# Questions for a Helix on a Greasy, Charged Groove

How does a small protein hold a surface that is greasy in one place and charged in the next? Bury an oily patch and a nearby charge may be left without a partner; chase the charge and the oily patch may lie open. That is the problem posed by this target, the CHC2 zinc finger domain-containing protein from Paenibacillus.

Target sequence: MLPNIVDIAEQHGLIVDASSRFRKEVKCKCPFCHEDSKPNKQRKYYLSLNSKDQVFKCWFCGEKGGVFRFISLLEHVDEKDIVQRYRKRNIIHPAEQLNRNQRHLLRQSLGGGSDPDWRRMRERDMAYYKRSLEWLWREWNAFIEHEKQQAYFWLLLGIKTWKYEKYVEHIRQREKQIEVPLLQYVCTMYSLAERPTWTNEVEESVDRMLTEIQMSEMNELRLKGG

The binder is an 81-residue minibinder that lays one long helix, helix 1, across the target.

Starting design: MSEKLEEKFVDYIAYRYEFNFAVDQFARAFEHELDNFRYENGRPPSEDEILEIAIPVLQKLIERERELRRQYREIKRILYS

Folding the sequences together gives this model.
Amino acid sequence: MLPNIVDIAEQHGLIVDASSRFRKEVKCKCPFCHEDSKPNKQRKYYLSLNSKDQVFKCWFCGEKGGVFRFISLLEHVDEKDIVQRYRKRNIIHPAEQLNRNQRHLLRQSLGGGSDPDWRRMRERDMAYYKRSLEWLWREWNAFIEHEKQQAYFWLLLGIKTWKYEKYVEHIRQREKQIEVPLLQYVCTMYSLAERPTWTNEVEESVDRMLTEIQMSEMNELRLKGG
Amino acid sequence: MSEKLEEKFVDYIAYRYEFNFAVDQFARAFEHELDNFRYENGRPPSEDEILEIAIPVLQKLIERERELRRQYREIKRILYS
């Protein structure tokens, strides 16, 4: 599977223009020429990453290419070796990287059951083993997306109720349990000028809740003659 | 009182997210159980066996929906008491 060029940039610590992070055209400081890192260039981002086409180009130095060339230049490793690295990684399914705790948590989410003997399954029926890994990976990604949405709910609660430590602690505890950086993700998401559509649904839920509570309090005061 | 009501609302909305996720899981969980049947038995399940596989999955979903309704009724009781 082709690695995502924006993820690669972040994994290598490139400075990304936060306002562009979720757009088709993602802007970064160029790690090759560094011309946009000079003192008078604070707002300049010369490296363009096209998240749809999975290519890059620096508009100052002209360096350009696909994802494997991008990694090759960042790591100073021959592109042929990068291609071979990702060919080998594609043989190892990403679901095989899930630890016992993460698999256990996922099985609990599905209502329990025994963890299968993955080694025996692989030896007995490779096709079923591969389908089971694909299923496990799809379920894990759905689980993590659900967890991110719920963590965003807790973040908004903390902000809008002025009870930050109370509700953010839920995010910290869950992040520790599932071993995924939930708090970092949702804080970054909250700081964006334009956010994914699902964040609107979460905000509406928080706002409706707060409105219902406020209306209930006003009605109690009116009935008490206050 | 408003802190107690807030806690009830928070629990309800969190559980609603859990329920919505369970609905999303249903089709994938069912497909996996059918594939597991083929792996364990060397044949696809019969129509009766498909129903036997589906019923426990649906029962868990129904139980979660009932709990969601119970929590909502509790909130309404507090709001209109």

Every structure here is modelled, and every outcome is a computer model's judgement of the interface; nothing has been measured.

Picture helix 1 running along the target. Near its start, binder residues L5, F9, V10 and I13 cover the target's M209, I213, F153 and L157. Midway, F21 sits on F143 and H146. Further on, R28 pairs with E139, and H32 and Y39 reach W135 and Y128. Which side chains should change?

## The S109 edge and the M209–I213 patch

Binder residue A22, midway along helix 1, has no steady target contact. Does A22R give this binder better affinity for the target than the starting design has? Yes, better predicted affinity, and R22 is carried forward. The arginine hydrogen-bonds to S109, both side chain and backbone, and packs against it. Probably a long, polar side chain reaches a partner that alanine cannot.

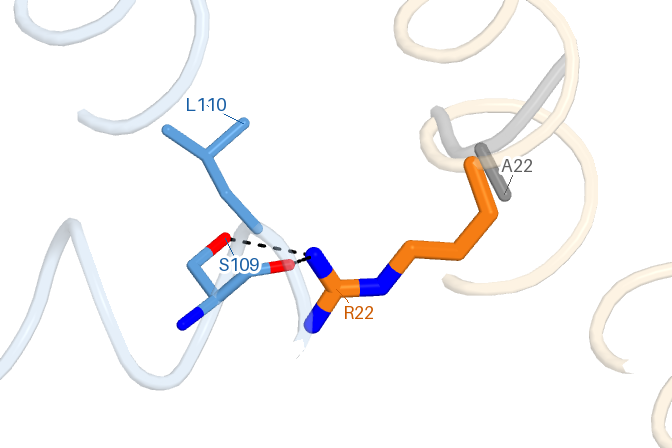
The A22R replacement beside target residues S109 and L110, with the old side chain gray, the new one orange and the target blue. Throughout, dashed lines are the polar contacts of just the one model drawn; the discussion ignores those that don't recur across predictions.

Now F9, which packs on the target's M209, E212 and I213, along with R22 and with H32, which lies on S132 and W135. Suppose someone swapped in F9M + R22H + H32I. Would that be an upgrade for binding? No, a large predicted downgrade, and the best design so far stands. The model cannot place this mutant reliably, so contacts cannot say which replacement hurts.

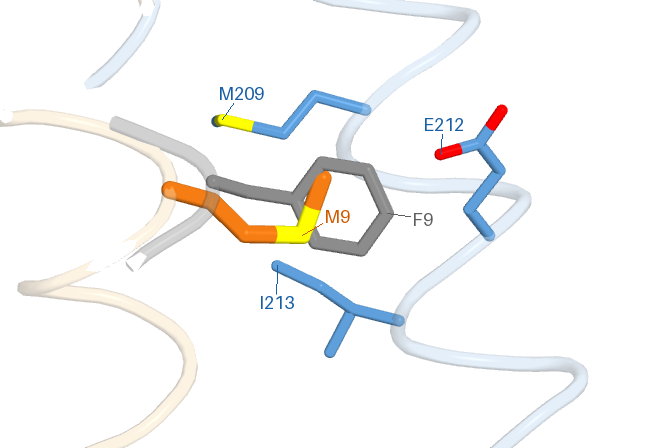
The F9M replacement beside target residues M209, E212 and I213.

Over on helix 2, L79 only grazes the target's E212 and S216. Predict the consequence of L79N for target engagement. Probably weaker engagement, so L79 stays. N79 does gain a hydrogen bond to S216, while the binder's Y17 loses its packing on Q149. One polar contact is evidently not enough here, though the contacts don't show why.

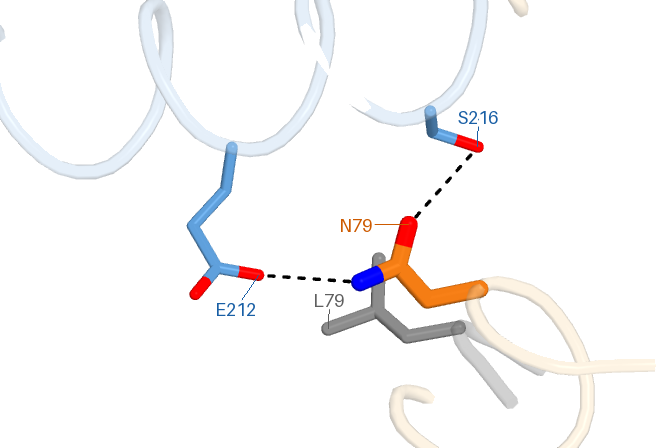
The L79N replacement beside target residues E212 and S216.

Return to F9 on its greasy patch and R22 at S109. Does F9Y + R22D give better affinity than the best design so far has? No, far poorer predicted affinity, and neither is kept. Again there is no dependable pose. Aspartate reverses the charge at position 22, but the pair cannot tell us which change matters more.

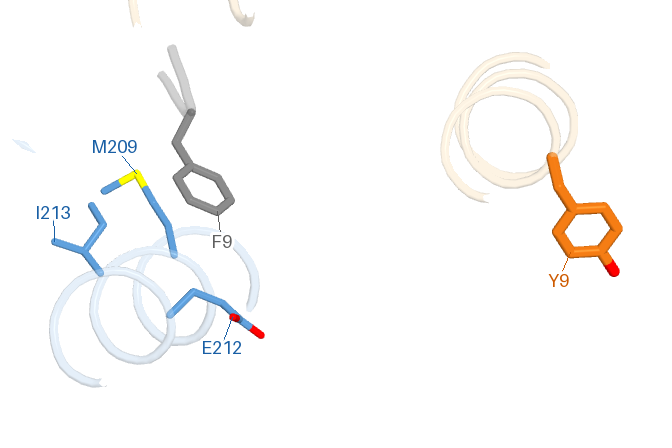
The F9Y replacement, laid onto the earlier design's pose, beside target residues M209, E212 and I213.

So test one alone. F9 still packs on M209, E212 and I213; would F9Y by itself be an upgrade for binding? No, a predicted downgrade, and F9 remains. Y9 gains a hydrogen bond to E212 but loses I213, and its neighbors V10 and I13 lose some greasy contacts too. A likely reason is that the added hydroxyl suits this oily patch poorly.

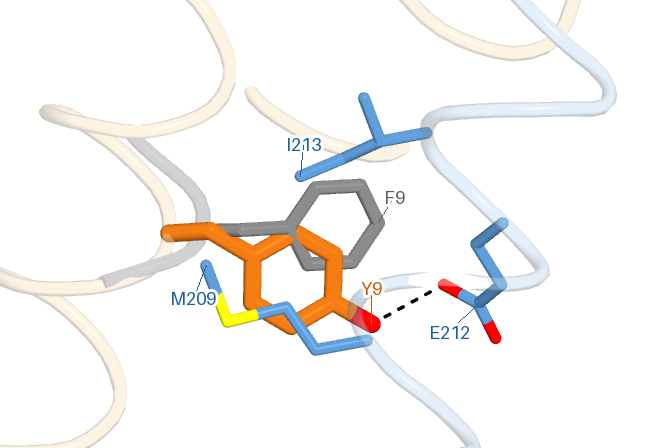
The F9Y replacement beside target residues M209, E212 and I213.

## From H146 to E139 and W135

E18 just brushes the target's H146 and Q150; R28 forms a salt bridge with E139, and its backbone hydrogen-bonds to W135; H32 packs on S132 and W135. Predict the consequence of E18R + R28K + H32Q. Probably much weaker engagement, and all three are dropped. With no trustworthy placement to inspect, the cause stays open, even though R28K preserves a positive charge.

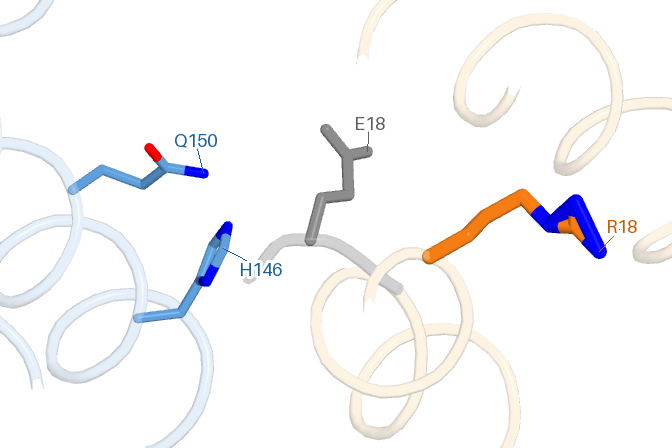
The E18R replacement, laid onto the earlier design's pose, beside target residues H146 and Q150.

V10 packs on F153, W154, L157 and Y167; F21 on A142, F143 and H146; Q25 on L110, with a hydrogen bond to S109. Does V10I + F21Y + Q25R bring better affinity? No, far poorer predicted affinity, so the earlier residues return. Y21 and R25 gain contacts, including a salt bridge from R25 to E139. But I10 keeps only Y167, and at the helix's start S2 loses E217 and L5 loses I213. Those losses may outweigh the gains, though no single replacement can be blamed.

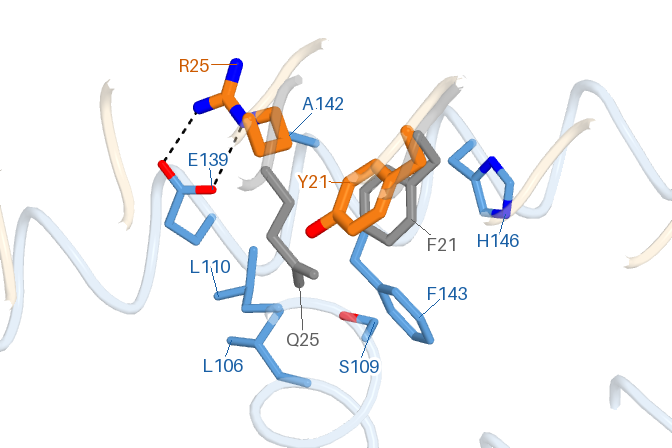
The F21Y and Q25R replacements among target residues L106, S109, L110, E139, A142, F143 and H146.

At the very start of the binder, M1 hardly meets E220, L5 packs on I213, and F9 covers M209, E212 and I213. Suppose someone swapped in M1K + L5Y + F9R. An upgrade? No, a large predicted downgrade, and none is adopted. The pose is unreliable, but putting a charge at position 9, over an oily patch, is a plausible part of the trouble.

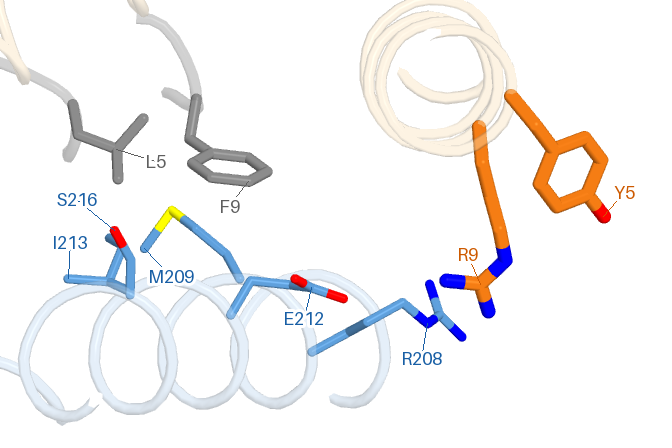
The L5Y and F9R replacements, laid onto the earlier design's pose, beside target residues R208, M209, E212, I213 and S216.

A14 offers a backbone hydrogen bond to Q150, while Q25 bonds to S109 and packs on L110. Predict what A14S + Q25Y does to engagement. Probably weakens it greatly, and the best design so far is unchanged. The model settles on no firm pose, so the contacts offer no explanation.

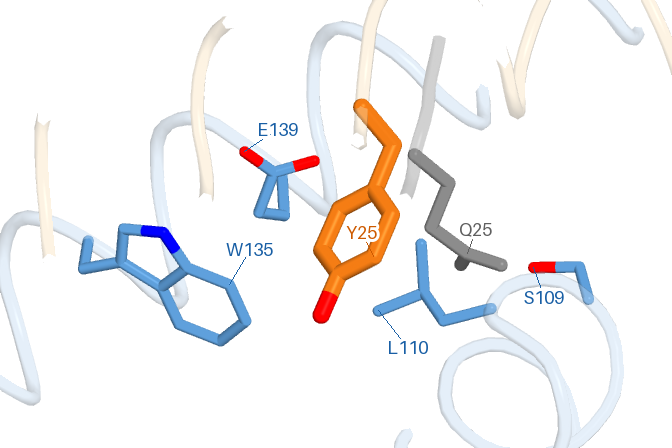
The Q25Y replacement beside target residues S109, L110, W135 and E139.

## Along helix 1, from E217 to W135

S2 hydrogen-bonds to E217 and packs on it; A14 has that backbone bond to Q150; F21 packs on A142, F143 and H146. Does S2R + A14L + F21Y give better affinity than the best design so far? Yes, better predicted affinity, and all three are carried forward. R2 forms a salt bridge with E217, L14 packs on Q150, F153 and W154, and Y21 adds a hydrogen bond to S109 while keeping its packing. Matched charge and extra greasy cover probably both help, but the trio shares the credit.

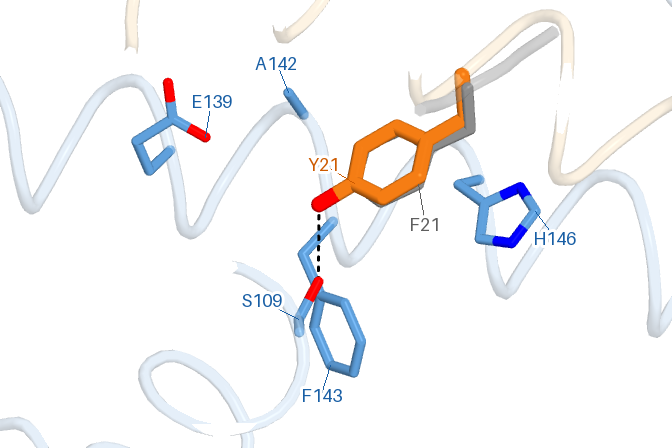
The F21Y replacement beside target residues S109, E139, A142, F143 and H146.

In this new best design, Q25 packs on L110 and hydrogen-bonds to E139, which R28 also holds by a salt bridge. Would Q25R + R28S be an upgrade? Yes, a predicted upgrade, and both stay. R25 now makes the salt bridge to E139 and packs on L110 and A142, despite sitting near the like-charged R138. S28 hydrogen-bonds to E139 and W135. The pair may simply hand the charge pairing from one position to the other; their separate effects are unknown.

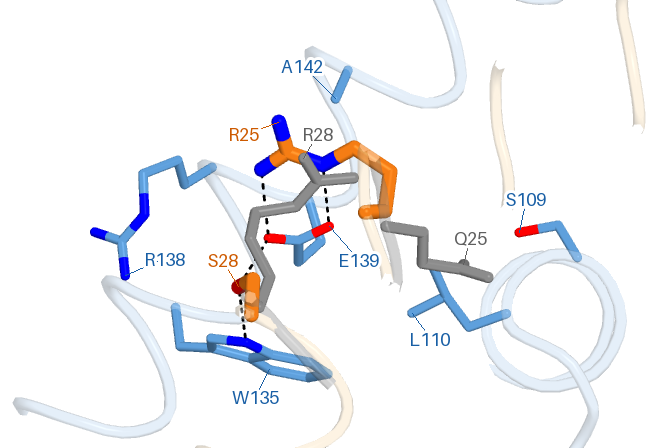
The Q25R and R28S replacements beside target residues S109, L110, W135, R138, E139 and A142.

E18 still only skims H146 and Q150. Surely a large aromatic could fill that space? Predict the consequence of E18F. Probably much weaker engagement, so E18 stays. F18 does pack on H146, Q149 and Q150, but the whole pose shifts: R2 loses I213, E6 loses M209 and I13 loses S205. The bulky ring probably costs more elsewhere than it earns locally.

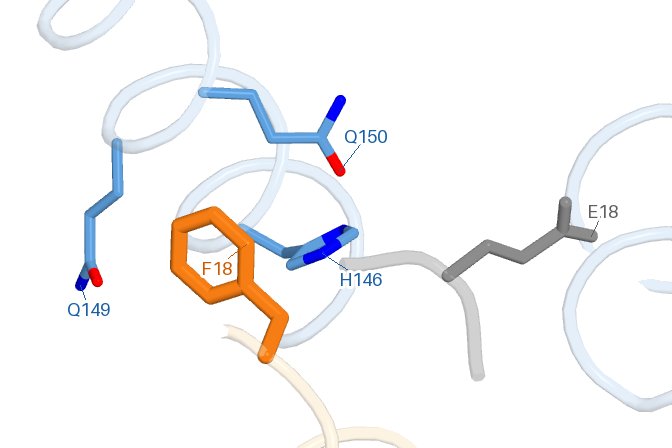
The E18F replacement beside target residues H146, Q149 and Q150, with the old binder laid onto the new pose.

What if the neighboring greasy contact changes too? V10 now packs on F153, W154 and M209. Does V10I + E18F give better affinity? No, far poorer predicted affinity, and both are left out. I10 trades F153 for L157, F18 makes the same contacts as before, and the pose moves again. R2 loses I213 and E217, and L5 loses I213. Since E18F alone fares similarly badly, its bulk is a likely culprit.

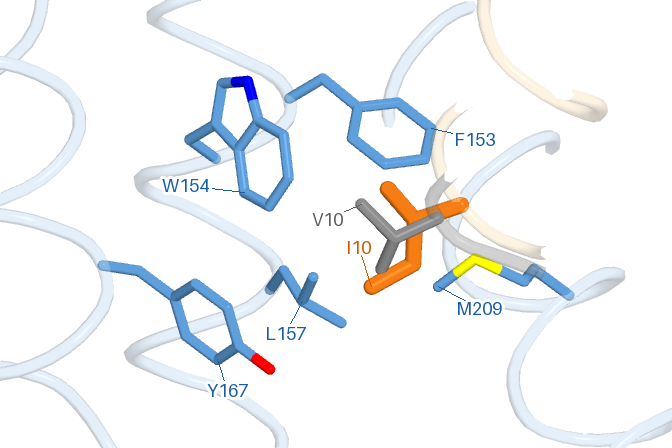
The V10I replacement beside target residues F153, W154, L157, Y167 and M209.

R2 packs on I213 and E217 and forms a salt bridge with E217. Suppose someone swapped in R2L. Would that be an upgrade? No, a large predicted downgrade, and R2 remains. L2 still packs on E217 but has no charge to offer it. Further along, L14 loses its backbone bond to Q150 and R16 its salt bridge to E201. The missing positive charge is the likeliest cause.

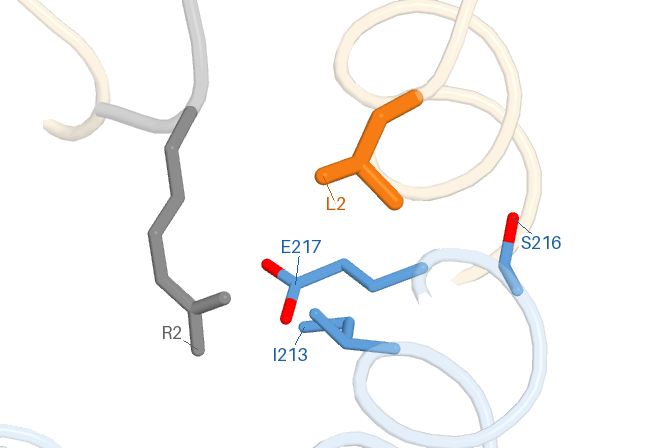
The R2L replacement beside target residues I213, S216 and E217, with the old binder laid onto the new pose.

## The Q149–S205 face and the M209 patch again

Y17 packs on Q149, F153, E201 and V202 and hydrogen-bonds to E201 and S205; Y15 and N20 have no steady target contact. Predict the consequence of Y15S + Y17W + N20Q. Probably no real change in engagement, so the best design so far is kept. W17 keeps much of the packing but loses both hydrogen bonds. Its broad aromatic surface may compensate, while S15 and Q20 still touch nothing steadily.

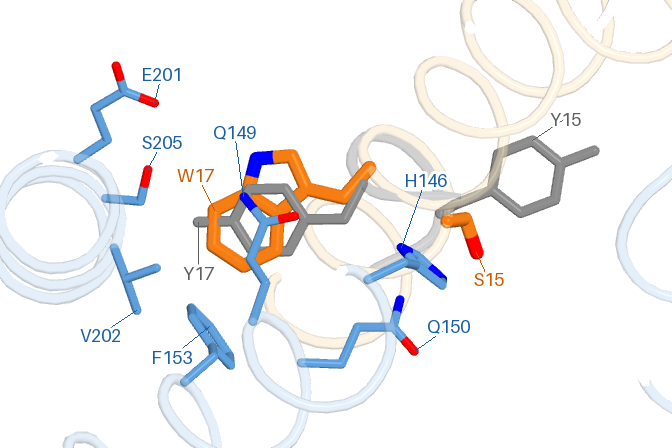
The Y15S and Y17W replacements among target residues H146, Q149, Q150, F153, E201, V202 and S205.

Last, F9 packs on M209, E212 and I213, and V10 on F153, W154 and M209. Does F9Y + V10I improve affinity? No, about equal predicted affinity, and neither is carried forward. Y9 again gains E212's hydrogen bond and loses I213; I10 adds L157. That extra greasy contact may offset the tyrosine's cost, but the pair leaves this unproven.

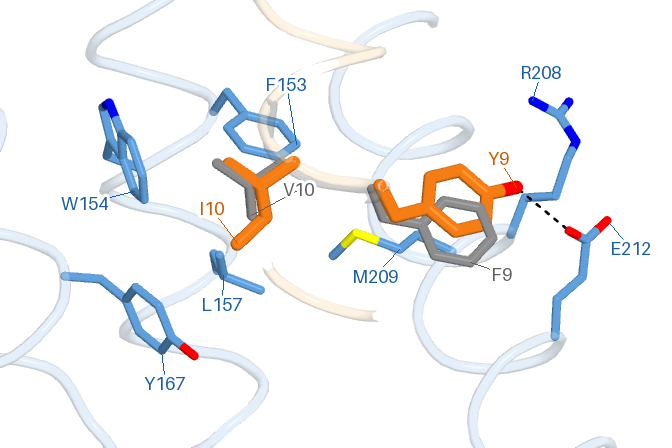
The F9Y and V10I replacements beside target residues F153, W154, L157, Y167, R208, M209 and E212.

## The whole complex

The overall best is therefore the mutant carrying S2R, A14L, F21Y, A22R, Q25R and R28S, with far stronger predicted binding than the starting design.

Final design: MREKLEEKFVDYILYRYEFNYRVDRFASAFEHELDNFRYENGRPPSEDEILEIAIPVLQKLIERERELRRQYREIKRILYS

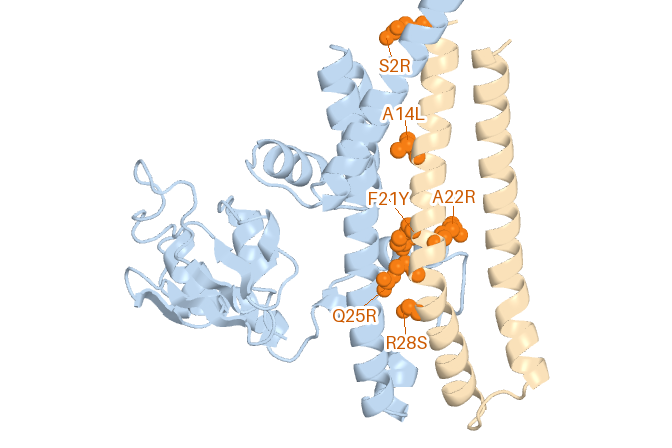
The whole final complex, with the target pale blue, the binder pale orange and the side chains that differ from the start shown as orange spheres.

## What this target wants from a binder

The predictions favor a helix that is oily where the target is oily and charged where it is charged. Against M209 and I213, position 9 suits phenylalanine: tyrosine alone costs affinity, though it comes out even when paired with V10I. Positions 5, 10 and 13 carry greasy contacts too, and isoleucine at 10 remains unsettled.

Position 2 wants a positive charge for E217, as the loss with leucine shows. Position 22 wants arginine for S109. Leucine at 14, tyrosine at 21, arginine at 25 and serine at 28 belong to winning combinations, so their individual worth is unknown; F21Y and Q25R also appear in a losing one. Position 17 seems to tolerate either large aromatic.

What should be avoided? A bulky phenylalanine at 18, which shifts the pose, and asparagine in place of leucine at 79. Above all, a new contact is no guarantee: ask what the rest of the helix gives up to make it.